Target, palmitoyl-protein thioesterase ABHD10: MEPLRIFIHGLESNNQGTKAVYFRENFPGMLTPNFPGPLEDRMATLCSLLSGKGDIILVGSSFGGLMASIFAMDNEPRVKRLILLAPAINLMEFSPYRERSISTPVHIYHGRQDDVIPIEEVQRVAVRVFSNHTFHAVDDDHYLHRTFETIEWPLLLA

Starting minibinder, 88 residues: GEEEEMERIIRRYDELLAEVKAEDPPAARTPSRALRRYLRRRAAGASPDDEETREALSFFRLYLEDFRRFHPDLARRLAEILEEARRQ

The two are predicted to dock like this:
Amino acid sequence: MEPLRIFIHGLESNNQGTKAVYFRENFPGMLTPNFPGPLEDRMATLCSLLSGKGDIILVGSSFGGLMASIFAMDNEPRVKRLILLAPAINLMEFSPYRERSISTPVHIYHGRQDDVIPIEEVQRVAVRVFSNHTFHAVDDDHYLHRTFETIEWPLLLA
Amino acid sequence: GEEEEMERIIRRYDELLAEVKAEDPPAARTPSRALRRYLRRRAAGASPDDEETREALSFFRLYLEDFRRFHPDLARRLAEILEEARRQ
Repeated sequence: MEPLRIFIHGLESNNQGTKAVYFRENFPGMLTPNFPGPLEDRMATLCSLLSGKGDIILVGSSFGGLMASIFAMDNEPRVKRLILLAPAINLMEFSPYRERSISTPVHIYHGRQDDVIPIEEVQRVAVRVFSNHTFHAVDDDHYLHRTFETIEWPLLLA
Repeated sequence: GEEEEMERIIRRYDELLAEVKAEDPPAARTPSRALRRYLRRRAAGASPDDEETREALSFFRLYLEDFRRFHPDLARRLAEILEEARRQ
């Protein structure tokens, strides 16, 4: 049985953004939904789409990384793997989760020159909440312009 | 011109950034970085409707909301800088 794969776009992006298009074109069956509105509405949409599903691989970018992390923290047994691209887990909205830890396999890619979400803030959170993570600090900006297509997506999405 | 006005606005922002850094170690996560990113993109000619410029503005507002709880005067001053820049 194939895992369920979903990409969660960032705050000001949508499912027509570069990363969403990349996943839709290169991984048939991968979900690339739109997530409009505030966090509460986005999370309700995400939970509805994933209702009753297991063996889930989530890819979240920026604010979508916050969403994917929240989902994984609340639904650990259902999540096979979490891939986070410059995740906004430094935001206060993640504060309720910072006292807990999950053992989900997590891969984090974050640019050392990210001027939107400081890499150090994400590193500190990841150490506390993701006991089984690999942190890929890369020479890139917030949007991972240099790194994104070099990531071995077929392996991470398997 | 418009470029000179944006540079003047950036200088006001730099003064506030120094003040925030001096008073609060969490200031590294403050709205000030997001605002500076917005100002620099606008000074460089980026459209306010461009995705990265919109994101800088949106993250500024998210960080500002949290920051305002503890530093209301500084938050007001940062918000005033944004409003001036948006009028350019």

All structures and binding outcomes here were computed, and none was measured.

## Step 1

The binder mutations were R29->K, R37->K, E52->L and E55->H. R37 had a salt bridge to target D115, E52 and E55 hydrogen-bonded to target H145 and Y143 respectively, and R29 had no steady partner.

Predicted binding strength was far lower than for the parent, here the starting design. The variant could not be placed reliably, perhaps because several polar contacts were disturbed together.

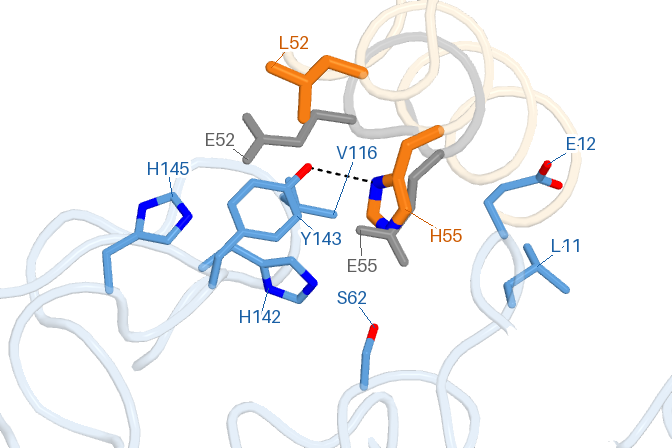
E55->H and E52->L near target E12, Y143 and H145, with old side chains gray, new ones orange and target residues blue. These views use one predicted model apiece and draw its polar contacts as dashes; the text goes by what most predictions agree on, which may be fewer bonds.

## Step 2

L62->A and Y63->F changed two residues resting on target L91. Y63 also hydrogen-bonded to target N90 and the V116 backbone.

The modelled interaction lost much of the parent's strength and had no dependable pose. The missing hydroxyl, the lost leucine bulk or both may have been responsible.

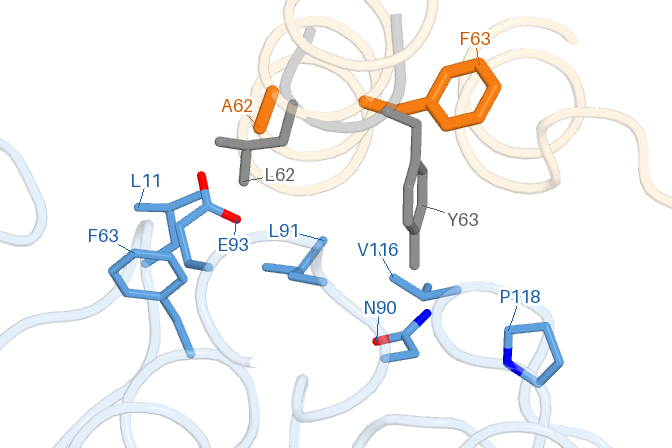
Y63->F and L62->A, overlaid on the parent's pose, near target N90, L91 and V116.

## Step 3

E52->T replaced a glutamate touching target Y143 and H145, and Y63->M replaced the tyrosine bonded to target N90 and V116.

In short, the prediction was much worse, with no convincing binding mode. Methionine, like phenylalanine, lacks the tyrosine hydroxyl, though E52->T could also have contributed.

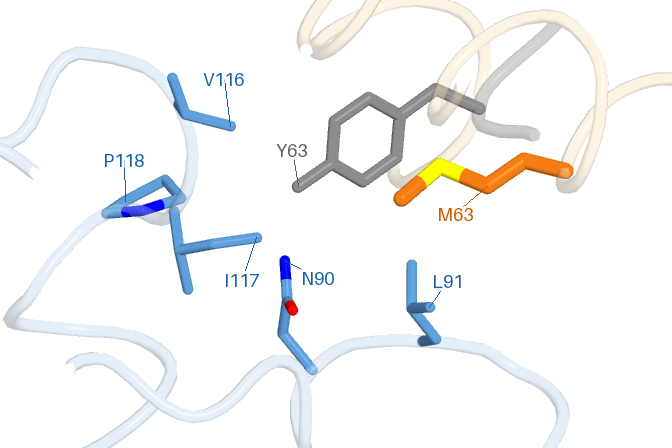
Y63->M beside target N90, L91 and V116.

## Step 4

This step combined E52->D, E55->D, S58->D and A79->E. Both glutamates lay against target Y143, S58 hydrogen-bonded to target E12, and A79 made no lasting contact.

Grafting these onto the parent greatly loosened its predicted grip and left its position uncertain. The shorter aspartates may have fallen short of their partners, and D58 may have repelled target E12.

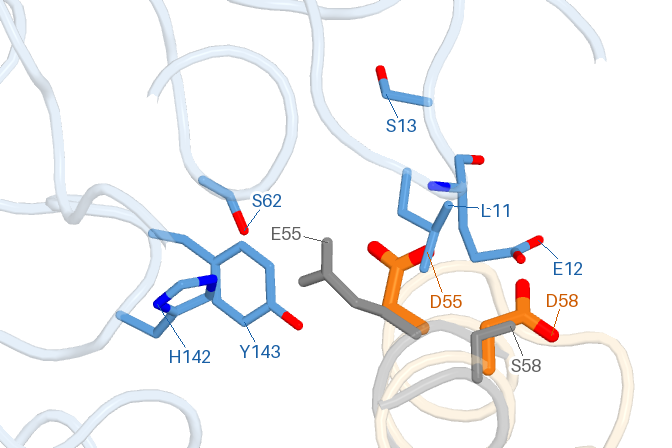
E55->D and S58->D, overlaid on the parent's pose, near target E12 and Y143.

## Step 5

The mutations were P26->E, F59->L and E65->R. Only F59 had steady contacts, against the hydrophobic target residues A88, L91, V116 and I117.

Computed binding was weaker than the parent's. L59 retained only target V116, while R65 lay on target M92 and formed a salt bridge with E93. Binder E26 found no partner. The lost packing plausibly outweighed the new charge pair in this background.

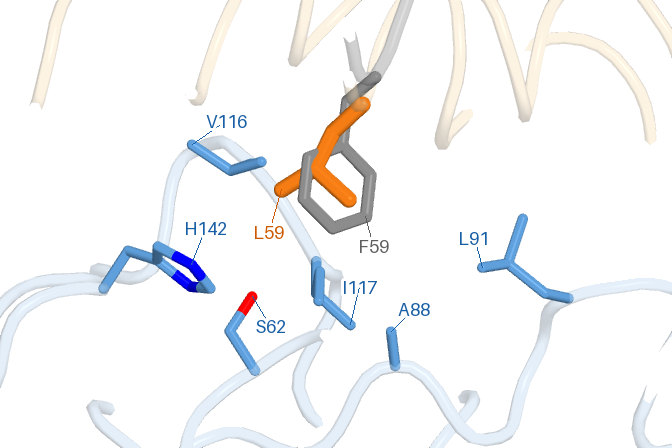
F59->L among target A88, L91, V116 and I117.

## Step 6

R37->M and R54->L replaced arginines paired with target D115 and E12 respectively, while F59->L shrank the residue on the hydrophobic patch.

The predicted interaction fell far below the parent's, and no reliable complex emerged. Giving up salt bridges on both binding helices along with the aromatic ring probably left too little anchorage.

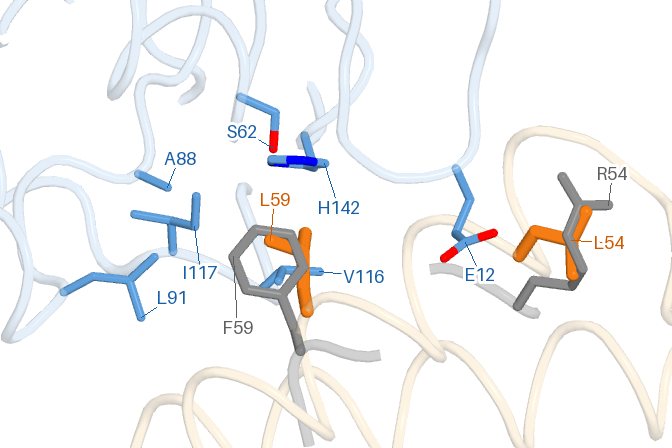
F59->L and R54->L with target E12, L91 and V116.

## Step 7

This step tried R29->H, E55->R, S58->V and D66->M. E55 and S58 hydrogen-bonded to target Y143 and E12 respectively, D66 touched target M92, and R29 had no regular contact.

The computed verdict was much worse, without a trustworthy pose. Reversing the charge at binder position 55 and removing the hydroxyl at 58 may have broken up the polar network there.

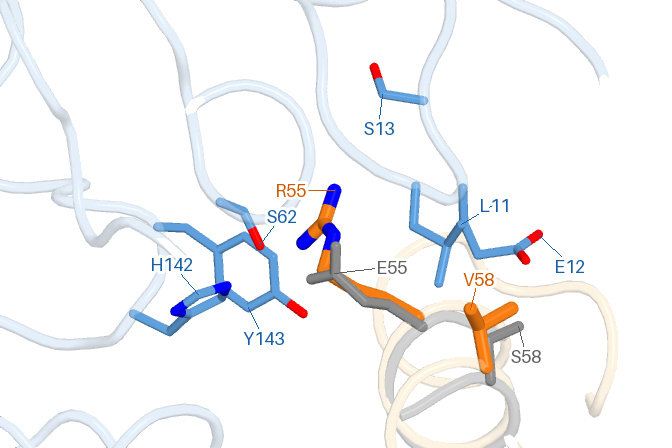
E55->R and S58->V, overlaid on the parent's pose, near target E12, H142 and Y143.

## Step 8

R33->S and R37->S were combined with F59->L. R33 rested on target P118, R37 on D115 and V116, and F59 on the hydrophobic patch.

Adding these to the parent improved its predicted grip, and the variant became the new parent. S33 hydrogen-bonded to the backbone of target D115, and S37 also bonded to that residue. Binder L62 gained target L11, although Y63 lost its bond to target V116. L59 again touched only V116. Since F59->L also appeared in two weaker variants, the serines seemed the likelier source of the gain, perhaps by letting helix 2 sit closer.

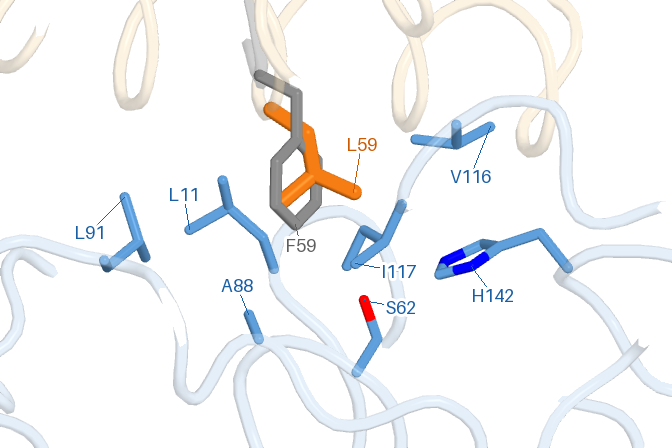
F59->L near target L11, L91, V116 and I117.

## Step 9

The mutations were T30->A, A34->M and D66->T. T30 hydrogen-bonded to target N90, D66 bonded to the target M92 backbone, and A34 grazed target D115 and V116.

Modelled binding was far weaker than the parent's. A30 and T66 lacked those hydrogen bonds. M34 reached target L91, but binder S33 and R54 lost their bonds to the target backbone. Extra bulk may have shifted the binder just as its polar anchors were removed.

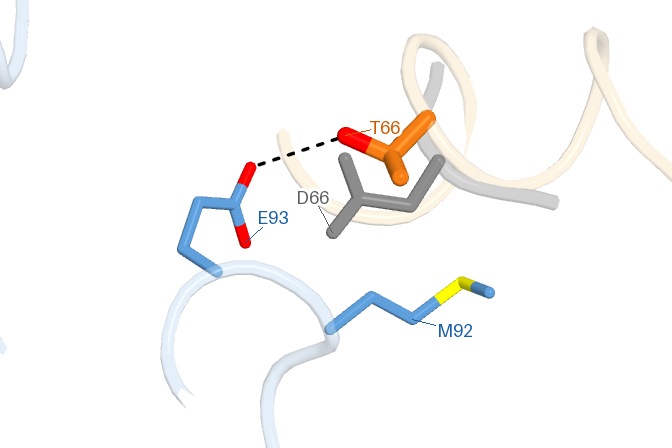
D66->T beside target M92 and E93, with the parent overlaid on the new pose.

## Step 10

This step combined S37->R, A43->R, A44->R and L62->K. S37 bonded to target D115, L62 nestled against target L11, F63 and L91, and neither alanine had a steady contact.

The computed interaction weakened sharply against the parent, with no settled placement. A charged lysine among hydrophobic residues was a likely cause, although its effect was not isolated.

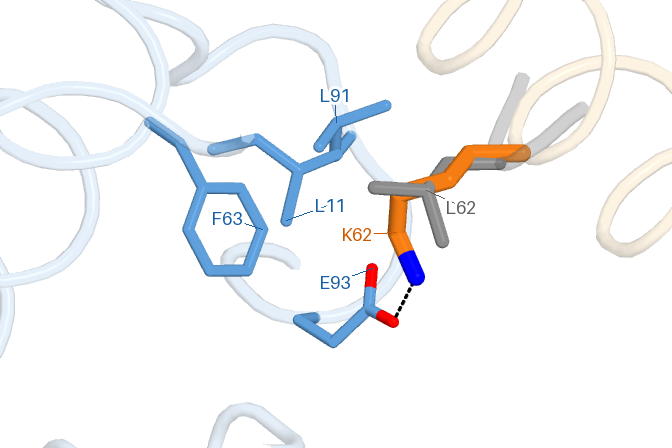
L62->K among target L11, F63, L91 and E93.

## Step 11

T30->Q, S33->M and R54->H changed residues hydrogen-bonded to target N90, D115 and E12 respectively.

Put briefly, the prediction was far worse. Q30 only brushed target N90, and M33 touched D115 without the backbone bond. H54 still hydrogen-bonded to target E12 but made no salt bridge. Larger side chains at 30 and 33 apparently could not replace the short hydroxyl-bearing ones.

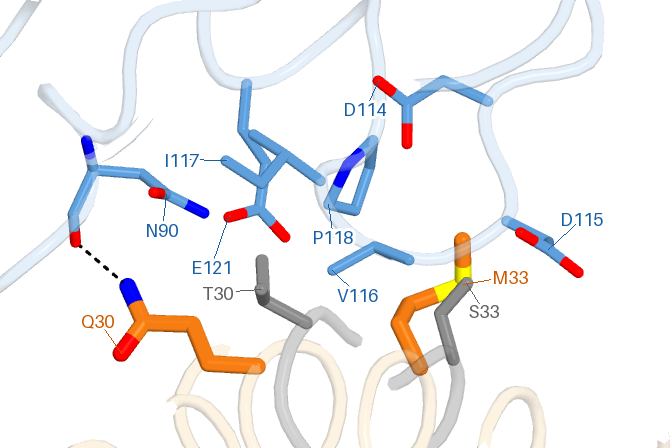
S33->M and T30->Q near target N90, D115, P118 and E121.

## Step 12

The mutations were P26->E, T30->S, A56->P and E65->R. T30 contacted target N90 and P118. P26 skimmed target E121, A56 skimmed V116 and Y143, and E65 had no stable partner.

Grafting these on tightened the modelled grip, and this variant was carried forward. E26 and R65 formed salt bridges with target R124 and E93 respectively. S30 bonded to target N90 and E121, P56 settled against target V116, and L59 reached target I117. Complementary charges and fuller packing probably helped together. P26->E and E65->R had not sufficed in step 5, where E26 went unpaired.

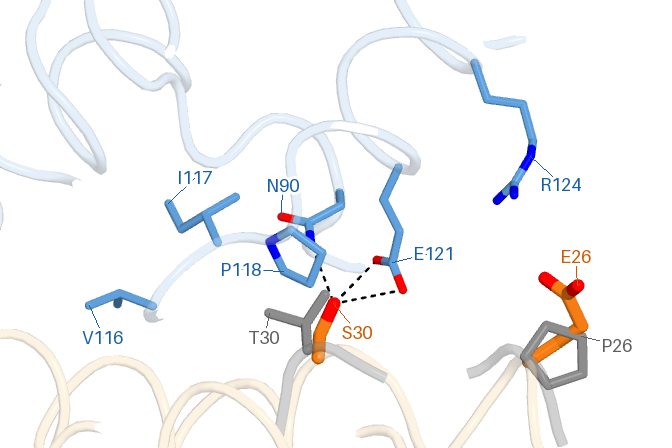
T30->S and P26->E near target N90, E121 and R124.

## Step 13

This step tried R29->M, A34->F, R41->V and P56->F. R29 now had a salt bridge to target E121, and P56 lay on V116. A34 lightly touched target D115 and V116, as R41 did Y143.

Expected binding strength dropped far below the parent's, and the pose was unresolved. Two phenylalanines may have crowded target V116, compounding the removal of the salt bridge.

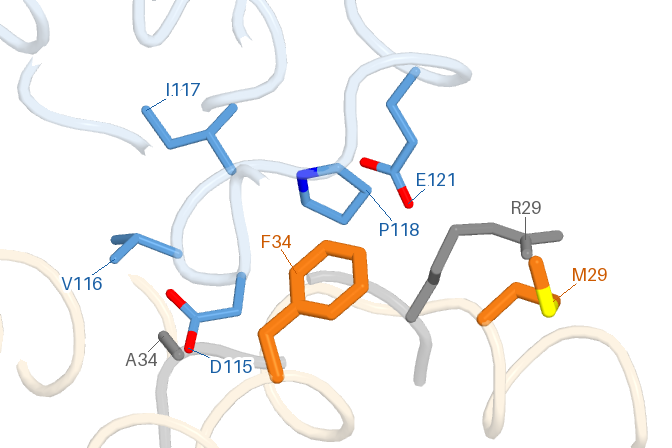
R29->M and A34->F, overlaid on the parent's pose, near target V116, P118 and E121.

## Step 14

E55->G, L59->A, L62->Y and Y63->Q all lay on helix 3. E55 bonded to target E12 and S62, and Y63 to N90. The leucines covered target V116, I117, F63 and L91.

The predicted interaction lost a great deal of strength. G55 and A59 scarcely reached the target, and Q63 bonded to the target V116 backbone instead of N90. Binder E26 also lost its salt bridge. Y62 added target L11 and E93, which apparently could not offset these losses.

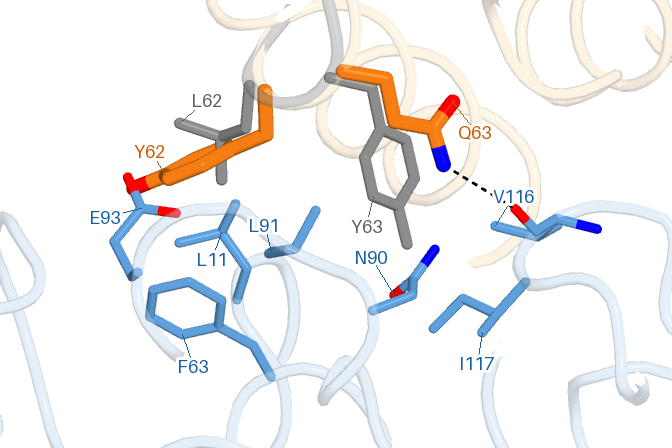
L62->Y and Y63->Q near target F63, N90, L91 and V116.

## Step 15

S37->K, R54->H and R65->V replaced the partners of target D115, E12 and E93 respectively.

Summed up, the computed result was much worse, with no credible docking arrangement. Removing both arginines likely cost their salt bridges, and lysine may have fitted poorly where serine had sat.

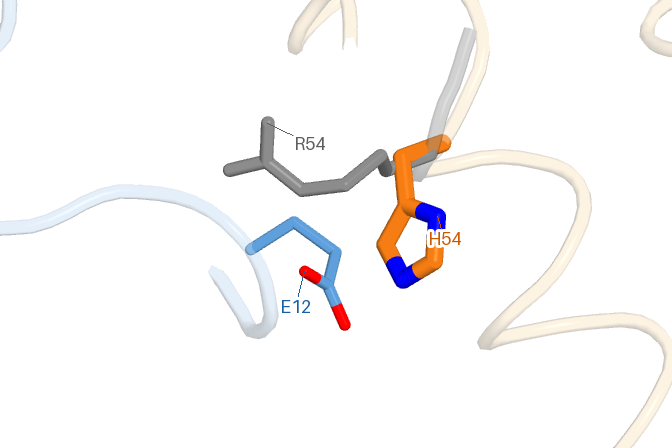
R54->H, overlaid on the parent's pose, beside target E12.

## Step 16

R36->G in helix 2 and L82->A in helix 4 changed residues with no persistent target contact.

Introducing them strengthened the parent's predicted hold, and both were kept. Neither new residue made a steady contact. Elsewhere, binder R40 gained a salt bridge to target D115, and E55 bonded to target H142 while losing its packing against Y143. Some contact with target M92 was also lost. The effect was presumably indirect, and the contacts did not reveal its cause.

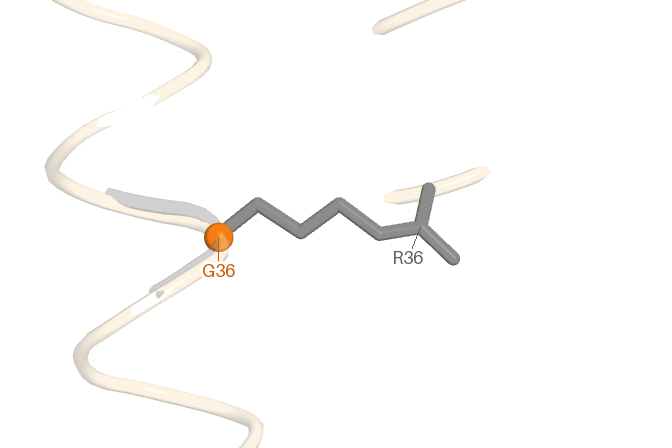
R36->G, with no target residue close enough to be drawn.

## What the predictions favored

The best design came from step 16 and also carried the mutations of steps 8 and 12. It was predicted to bind far better than the start.

Final sequence: GEEEEMERIIRRYDELLAEVKAEDPEAARSPSSALGSYLRRRAAGASPDDEETREPLSLFRLYLRDFRRFHPDLARRLAEIAEEARRQ

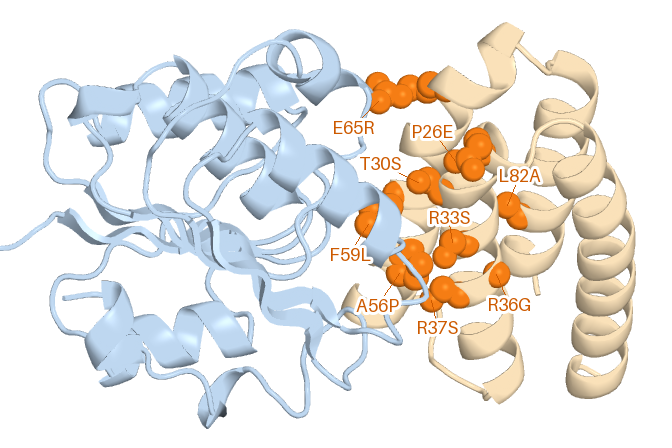
The final complex, with the target pale blue, the binder pale orange and side chains that differ from the start as orange spheres.

On binder helix 2, the predictions favored small hydroxyl side chains at 30, 33 and 37, hydrogen-bonding to target N90, E121 and D115. On helix 3, they favored compact nonpolar P56, L59 and L62 against target V116, I117, F63 and L91, with Y63 bonded to target N90. Binder E51, E52, E55 and S58 supplied polar contacts to the target loops carrying E12, S13, S62, H142, Y143 and H145. Around this core, binder E26, R40, R54 and R65 met opposite charges on target R124, D115, E12 and E93 respectively.

The predictions disfavored variants with bulk at binder positions 30, 34 or 56, charge at 58 or 62, or replacements for E52, E55, R54 or Y63. Every step changed several residues, so these preferences were inferred from combinations, and the same mutation could appear in both a stronger and a weaker predicted binder.